Design review of a minibinder against an arginine repressor

The target is a protein from Pseudonocardiaceae annotated as an arginine repressor, and the sequence used here may be just one domain of it.

Target sequence: MESRMDQRERTEILEAAGFTVLGEAADVHGTTPEAATRSVANLAVRPQIRVDAEADDSVGRTEQAWRDNAEAVGLLAEDGSCYVCITGPGAFELPWALVRPPSRPGFLSGLLERAGSIDVVSIAASGSPVVGLFEEEDENWIINVELPR

The site combines a helix, neighbouring loops and parts of strands, and mixes hydrophobic side chains with charged ones, mostly acidic. The binder has 92 residues in three helices and meets the site mainly through the first and third.

Starting binder sequence: GKLKRGLKKLVRRMRRTAKRFFDPDELEEFDELLEEAEEELEEIVDELEDLDNEDDDEWVDAILFILANTLNNLFANYLPVAKRRRRRRRRR

Here is the predicted structure of the unmutated complex.
């Protein structure tokens, strides 16, 4: 039986996975976690990056792909921060978590261990892009969506 | 054919998305709605496959895009309902 995650539990999960939790926000330039999640968990959008999920090192390769993509699309602010939400029952009803991903590898395996999933939705502090990271059937997908400003 | 296999993949992806956000009761209810939608869409897909046009990749892609959006709408329409039911259970 899965209980609904509250904000304190989410902070503990994120910190245990290696994130620095810096704060929270109800929205980022008007975009809530729910709205952002719907933009990237959209069956009609295509992933920009697909990582084979069947290899033993797939989580590590997915994390590296996420980091490379975050740099390429400008997800992270100058101080290395972005806003995230992780998935689970009630997750999109929580505010965004303002976080800094750790510089050392391992945060994605930490999320898998602590939350049971590598899924994470992120948004840049400027309000765009939204980046979705989702475990799919045979692949892990990274999806970038630009939102109007 | 390609359309039916594509529909089945889209339904599996939508089910995975639902698991990310819904508790077990919500997931059970949404899954019933998804199964009903799949049955209706399968009838349409069967008719489209009878046109024997699946060699046209652009046509196949356009149809799968329409199917994906139909399922996206089902999810989007259910999400506010699930939130209202959770609010009522918490308060009363």
């Amino acid at each position: 039986m899965e209980s609904r995650m509250d904000q304190r539990e989410r902070t503990e999960i994120l910190e245990a996975a290696g994130f620095t939790v810096l704060g929270e926000a109800a929205d980022v330039h008007g975009t809530t976690p729910e709205a952002a999640t719907r933009s990237v968990a959209n069956l009609a959008v295509r992933p920009q990056i697909r990582v084979d999920a069947e290899a033993d090192d797939s989580v590590g390769r997915t994390e590296q792909a996420w980091r490379d993509n975050a740099e390429a699309v400008g997800l992270l602010a100058e101080d290395g921060s972005c806003y995230v939400c992780i998935t689970g029952p009630g997750a999109f009803e929580l505010p965004w978590a303002l976080v800094r991903p750790p510089s050392r590898p391992g945060f994605l395996s930490g999320l898998l261990e602590r939350a049971g999933s590598i899924d994470v939705v992120s948004i840049a502090a400027s309000g765009s892009p939204v980046v979705g990271l989702f475990e799919e059937e045979d692949e892990n997908w990274i999806i970038n969506v630009e939102l109007p400003r | 054919g390609k359309l039916k296999r594509g529909l089945k993949k889209l339904v599996r992806r939508m089910r995975r998305t639902a698991k990310r956000f819904f508790d077990p009761d919500e997931l059970e209810e949404f899954d019933e709605l998804l199964e009903e939608a799949e049955e209706e869409l399968e009838e349409i897909v069967d008719e489209l496959e009878d046109l024997d046009n699946e060699d046209d990749d652009e046509w196949v892609d356009a149809i799968l895009f329409i199917l994906a959006n139909t399922l996206n709408n089902l999810f989007a329409n259910y999400l506010p309902v699930a939130k209202r039911r959770r609010r009522r259970r918490r308060r009363r």

All structures and outcomes here are computed, and none has been tested by experiment. Each round modifies the best design so far and is compared with it. Residues belong to the binder unless identified as the target's.

Round 1. R12Q/F65Y/A68D replaces Arg12, which forms a salt bridge from helix 1 to target Glu137, and two helix 3 residues: Phe65, resting on target Ala44, and Ala68, against target Leu43 and Ala44. The combination is likely a major setback and is dropped. No reliable bound arrangement emerges. Burying aspartate against nonpolar side chains is a plausible cause, though the other substitutions may contribute.

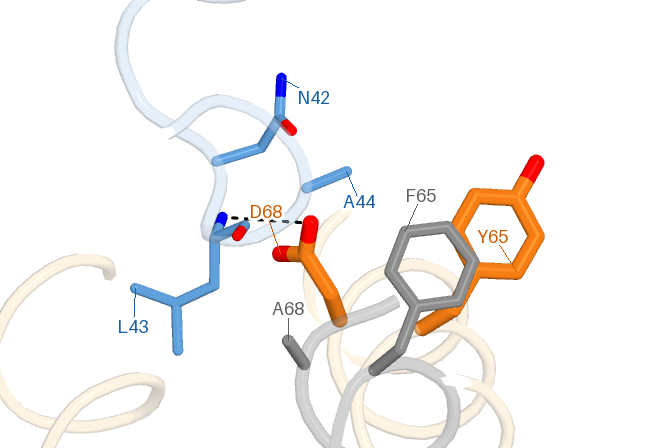
A68D and F65Y beside target Asn42, Leu43 and Ala44, with old side chains gray, new ones orange and target residues blue. Throughout, dashed lines are the polar contacts of just the one model drawn; only those that persist from model to model count as bonds in the text.

Round 2. K83R changes the helix 3 lysine that pairs with target Glu34. The binder with K83R should bind about as avidly as the best design so far, so lysine stays. Arginine makes the same salt bridge, suggesting that either positive side chain serves here.

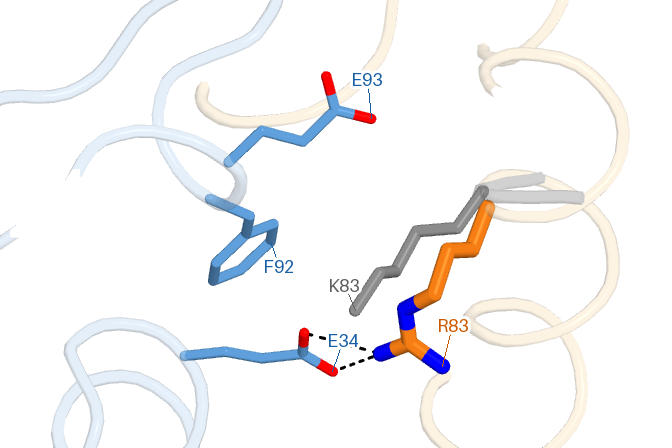
K83R with target Glu34, Phe92 and Glu93.

Round 3. P80E replaces a helix 3 proline that has no lasting contact with the target. Following P80E, the complex shows improved predicted binding, and the substitution is carried forward. Glu80 lies near target Glu34, a like charge, so the contacts do not explain the gain. Removing proline, which cannot donate a backbone hydrogen bond, may steady the helix.

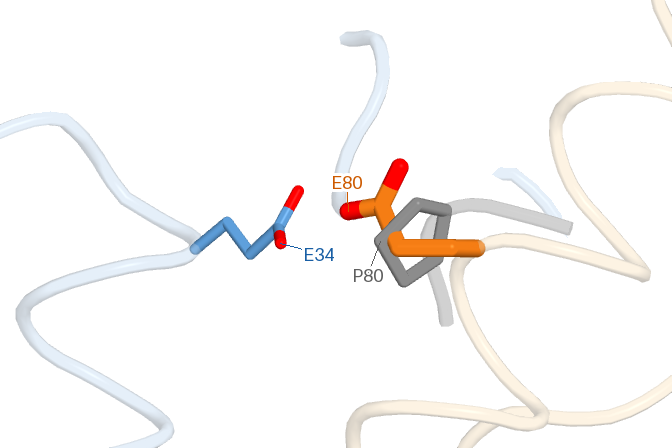
P80E with target Glu34.

Round 4. T17A/N69K alters Thr17 in helix 1, which grazes target Ala41, and Asn69 in helix 3, which grazes target Asn42 and Ala44. This variant's engagement with the target likely fades, and it is set aside. Neither new residue keeps a steady contact. These light touches may be useful, although the two effects cannot be separated.

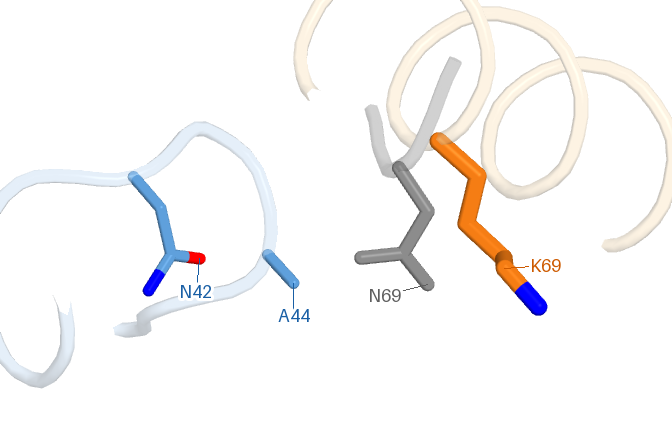
N69K near target Asn42 and Ala44.

Round 5. M14L/D61Y changes Met14 in helix 1, lying against target Leu43, and Asp61 in helix 3, just within reach of target Arg46. The pair is likely a wash and is not kept. Leu14 still meets target Leu43, while Leu10 loses that contact and Tyr61 finds no steady partner. Position 14 appears to accept either hydrophobic side chain.

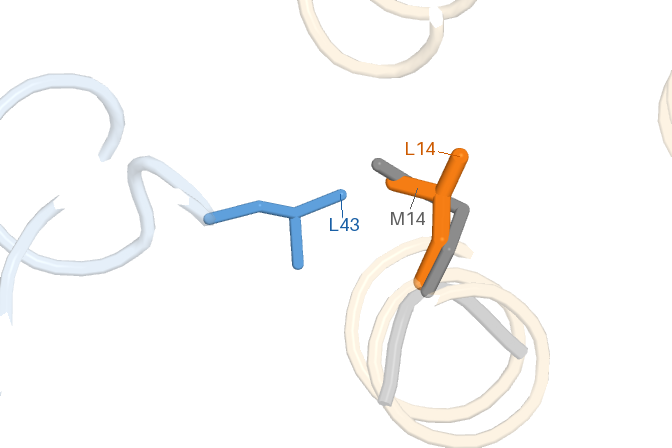
M14L beside target Leu43.

Round 6. D23W/L79E/R90H replaces loop residue Asp23, paired with target Arg4, and two helix 3 residues: Leu79, currently against target Glu34, and Arg90, paired with target Glu93 but also near target Arg4. This binder should bind less avidly than the best design so far and is dropped. Trp23 spreads over target Arg4, Pro89, Gly90 and Phe92. Glu79 pairs with target Arg38 but sits near the negative target Glu34, and His90 holds no contact. The new packing may not repay two lost salt bridges and the added repulsion.

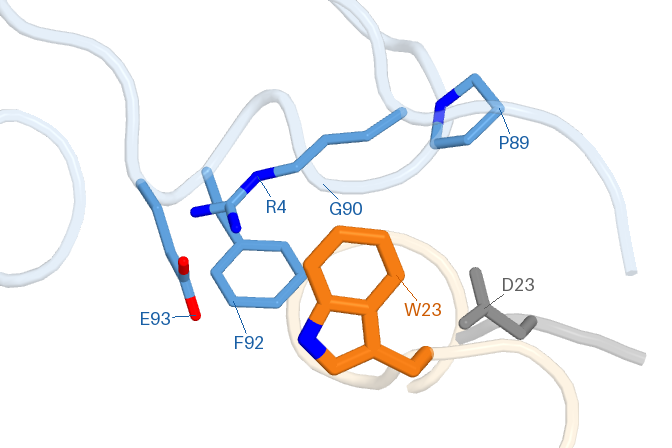
D23W with target Arg4, Pro89, Gly90, Phe92 and Glu93.

Round 7. R16Y/F22D/L79A changes Arg16 in helix 1, salt-bridged to target Glu136, loop residue Phe22, which brushes target Pro89, and Leu79, against target Glu34. Following these substitutions, the complex shows severely impaired predicted binding, and none is kept. The binder cannot be placed on the target with confidence. Losing a charge pair and two hydrophobic side chains could disturb both the interface and the binder's fold.

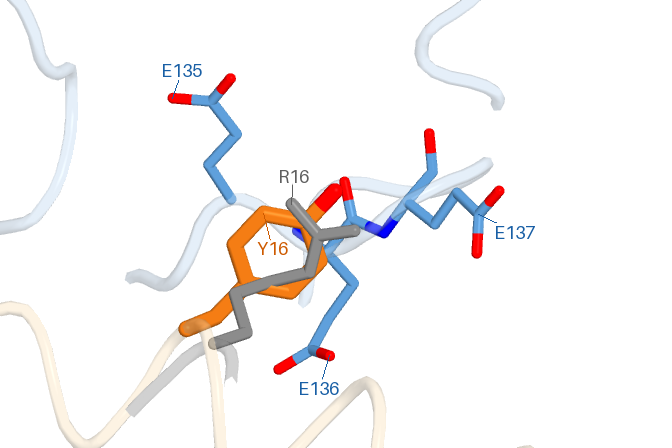
R16Y near target Glu135, Glu136 and Glu137.

Round 8. P24T/N72V replaces Pro24 in helix 2, which has no steady target contact, and Asn72 in helix 3, which nestles against target Asn42 and Leu43, hydrogen bonding to the former and to the backbone of the latter. The variant's engagement likely fades sharply, and it is discarded. Thr24 only skims target Glu2. Val72 still touches target Leu43 but makes neither hydrogen bond, and Ala68 loses its packing. The lost bonds probably help seat helix 3, though P24T may share the blame.

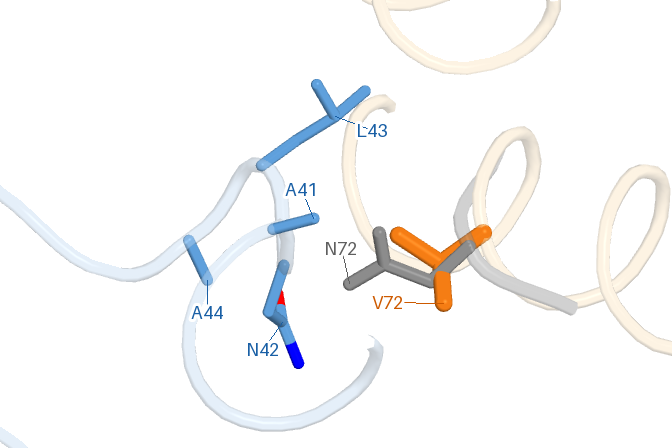
N72V with target Ala41, Asn42, Leu43 and Ala44.

Round 9. L10G removes a helix 1 side chain that leans on target Leu43. It is likely a setback, so leucine stays. Gly10 scarcely reaches target Leu43. Reduced hydrophobic cover and glycine's tendency to loosen helices are both reasonable explanations.

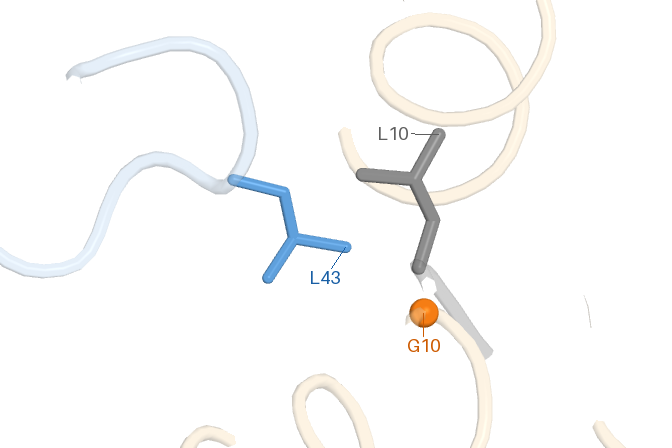
L10G beside target Leu43.

Round 10. R20T/F21M changes two neighbours in helix 1. Arg20 forms salt bridges with target Asp119 and Glu136, hydrogen bonds to the backbone at target Gly88 and Glu135, and lies along target Thr87 and Phe134. Phe21 contacts target Thr37 and Phe92. This binder should bind far less avidly than the best design so far and is dropped. Thr20 retains only target Thr87, and Met21 only target Phe92. Short, neutral threonine cannot rebuild arginine's polar network, which probably accounts for some of the loss.

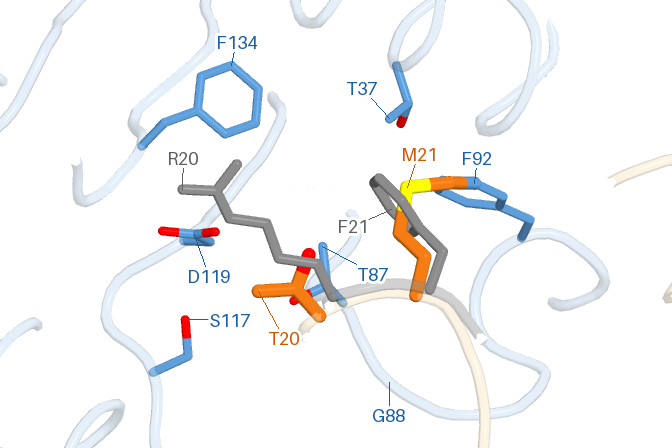
R20T and F21M with target Thr37, Thr87, Gly88, Phe92, Asp119 and Phe134.

Round 11. T17N/D52G/F65N changes Thr17, lightly touching target Ala41, loop residue Asp52, with no steady target contact, and Phe65, resting on target Ala44. Following these substitutions, the modelled complex shows improved binding, and all three are carried forward. Asn17 hydrogen bonds to the backbone of target Ala41, Gly52 makes no contact, and Asn65 only brushes target Ala44. The new bond is an appealing explanation, but its effect is not isolated. An aromatic ring at position 65 appears dispensable.

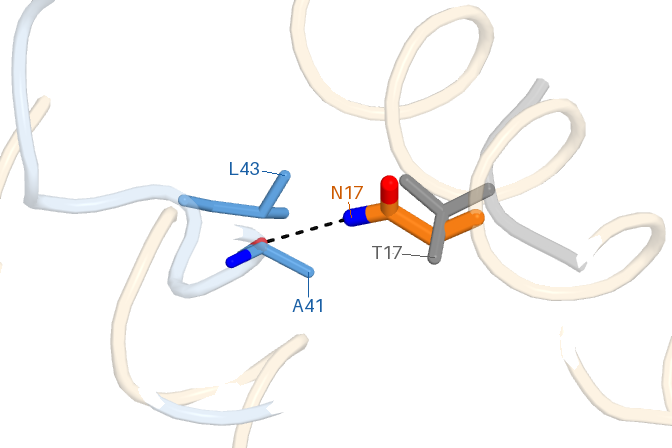
T17N near target Ala41 and Leu43.

Round 12. L27A/E58A shortens Leu27 in helix 2 and Glu58 in helix 3, neither in steady contact with the target. The variant's engagement likely intensifies, and both substitutions are kept. The alanines make no steady contacts either, so the interface offers no explanation. A change in how the binder's helices settle together is possible.

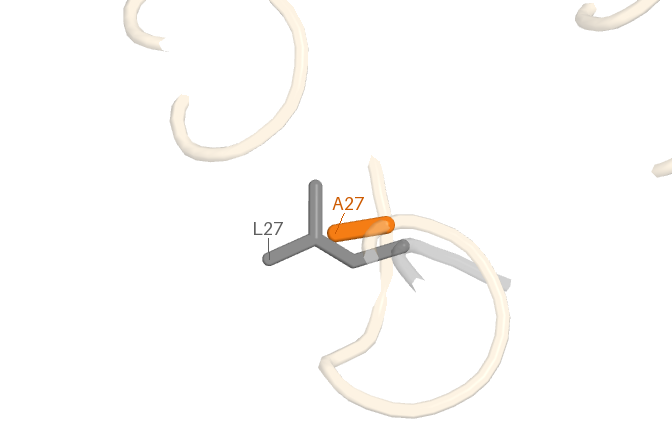
L27A, with no target residue close enough to be drawn.

Round 13. R20K/N65V/K83Y changes Arg20, with its salt bridges to target Asp119 and Glu136, Asn65, skimming target Ala44, and Lys83, paired with target Glu34. The set is likely a large setback and is dropped. Lys20 keeps both backbone hydrogen bonds and the bridge to target Asp119, but loses target Glu136, Thr87 and Phe134. Val65 remains marginal, while Tyr83 trades the salt bridge for contact with target Glu93. Arginine's broad guanidinium group may span two acids better than lysine can, though the charge lost at position 83 could also matter.

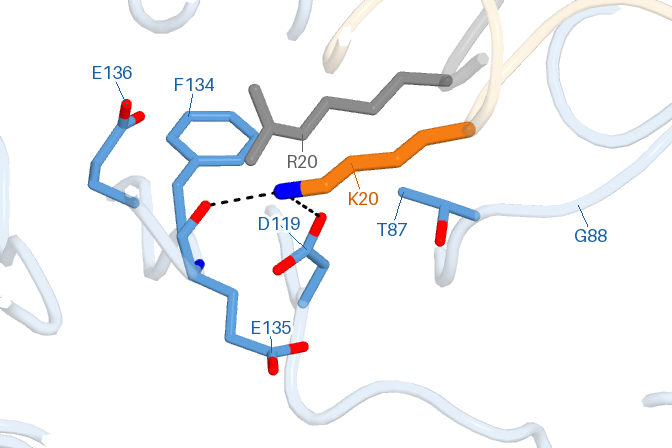
R20K with target Thr87, Gly88, Asp119, Phe134, Glu135 and Glu136.

Round 14. F75Y adds a hydroxyl to a helix 3 ring that just reaches target Arg38. The binder with F75Y should bind less avidly than the best design so far, so phenylalanine stays. Tyr75 grazes target Arg38 and Phe92, while Phe21 and Leu79 both lose their packing against target Arg38. The longer, more polar side chain may disturb the fit of its neighbours.

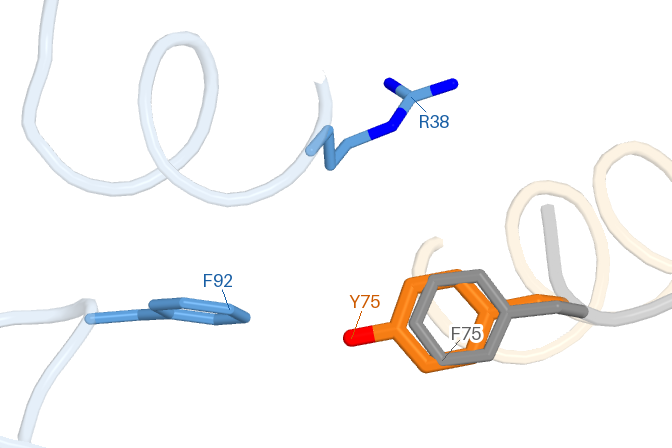
F75Y near target Arg38 and Phe92.

Round 15. R12Y/F75W replaces Arg12, which lies against and pairs with target Glu137, and Phe75, at the edge of target Arg38. The variant's engagement likely fades markedly, and it is set aside. Tyr12 touches target Glu137 without a salt bridge. Trp75 settles on target Phe92, and Phe21 and Leu79 again come away from target Arg38. Lost charge pairing and extra bulk may both contribute.

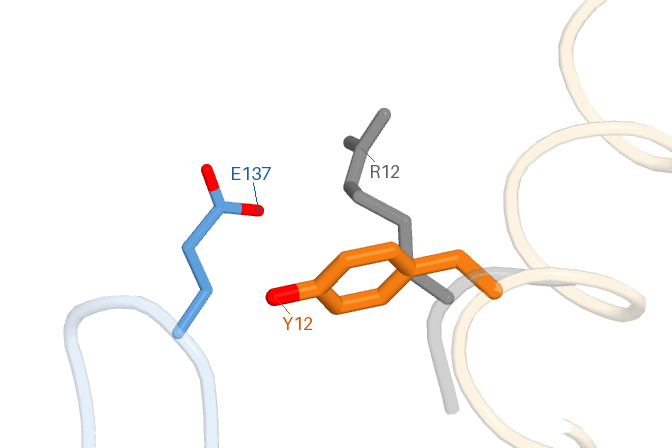
R12Y beside target Glu137.

Round 16. P24A/N77R changes Pro24, now brushing target Glu2 and Pro89, and Asn77 in helix 3, which has no lasting target contact. Following these substitutions, the complex is expected to show impaired binding, and neither is kept. Ala24 gains a backbone hydrogen bond with target Glu2, Arg77 finds no partner, and Leu79 leaves target Arg38. The cause is unclear, though proline may help shape the start of helix 2.

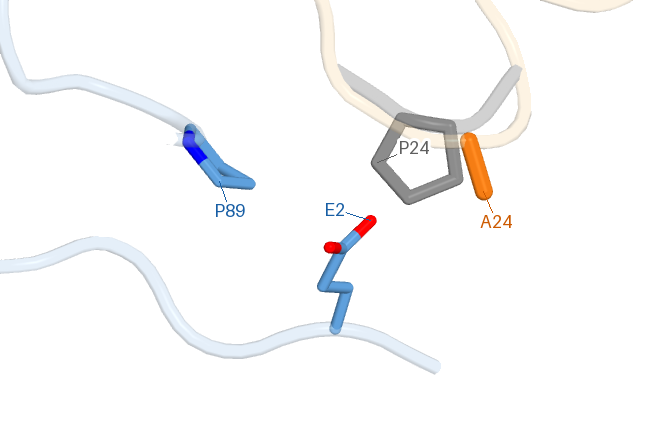
P24A near target Glu2 and Pro89.

Round 17. L79F enlarges the helix 3 leucine that now rests against target Arg38. It is likely a major setback, and leucine stays. Phe79 lies against target Glu34 and Phe92 instead, and Phe21 also loses target Arg38. As the only substitution, it suggests that a rigid ring fits this space poorly, despite contacts gained elsewhere.

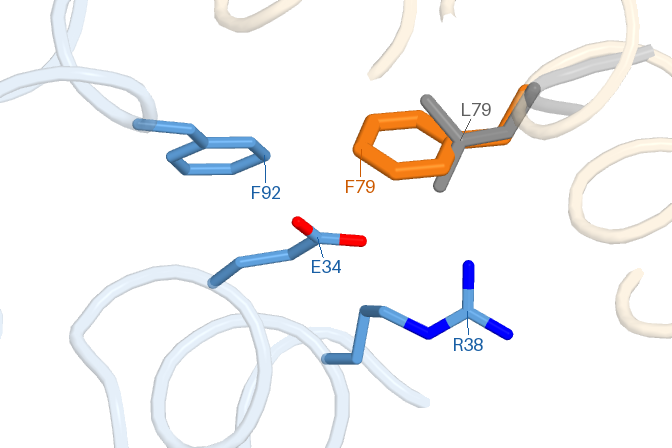
L79F with target Glu34, Arg38 and Phe92.

Round 18. R16E/F21Y/L71V changes Arg16, lying along target Glu136 and Glu137, Phe21, against target Thr37, Arg38 and Phe92, and Leu71 in helix 3, against target Leu43. This binder should bind far less avidly than the best design so far and is dropped. Glu16 has no steady contact, Tyr21 exchanges target Arg38 for target Thr87, and Val71 keeps target Leu43. Leu79 also loses target Arg38. Repulsion between Glu16 and the target's acidic loop is a plausible cause, possibly compounded by the altered packing.

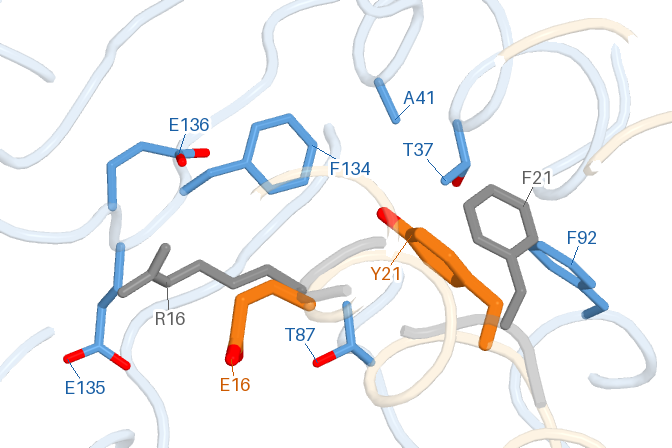
F21Y and R16E with target Thr37, Thr87, Phe92, Glu135 and Glu136.

The best design overall comes from round 12 and carries T17N/L27A/D52G/E58A/F65N/P80E. It is predicted to bind far better than the starting design, with a confidently modelled interface.

Final binder sequence: GKLKRGLKKLVRRMRRNAKRFFDPDEAEEFDELLEEAEEELEEIVDELEDLGNEDDDAWVDAILNILANTLNNLFANYLEVAKRRRRRRRRR

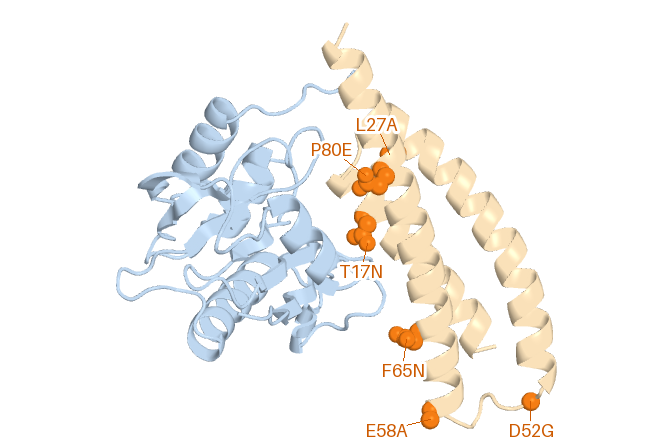
The whole final complex, with the target pale blue, the binder pale orange and side chains that differ from the start as orange spheres.

The predictions favor hydrophobic cover around target Leu43, supplied by Leu10, methionine or leucine at 14, Ala68 and Leu71. Polar side chains secure the adjoining backbone: Arg13 and Asn72 bond to that of target Leu43, and Asn17 to that of target Ala41. Facing the target's acidic patch of Asp119, Glu136 and Glu137, they favor arginine at 12, 16 and especially the extensively connected position 20, although these were changed only in combinations.

Around target Arg38 and Phe92, the favored set is Phe21, Phe75 and Leu79. Larger residues at 75 or 79 repeatedly accompany lost packing on target Arg38 and weaker predicted binding. Lysine or arginine at 83 suits target Glu34, while Asp23 and Arg90 pair with target Arg4 and Glu93 respectively.

Single substitutions argue against glycine at 10, tyrosine at 75, phenylalanine at 79 and proline at 80. Combined ones argue, less firmly, against acids at 16, 68 or 79 and valine at 72. The predictions also reward some changes at positions with no steady target contact, so the binder's own helices deserve attention alongside the interface.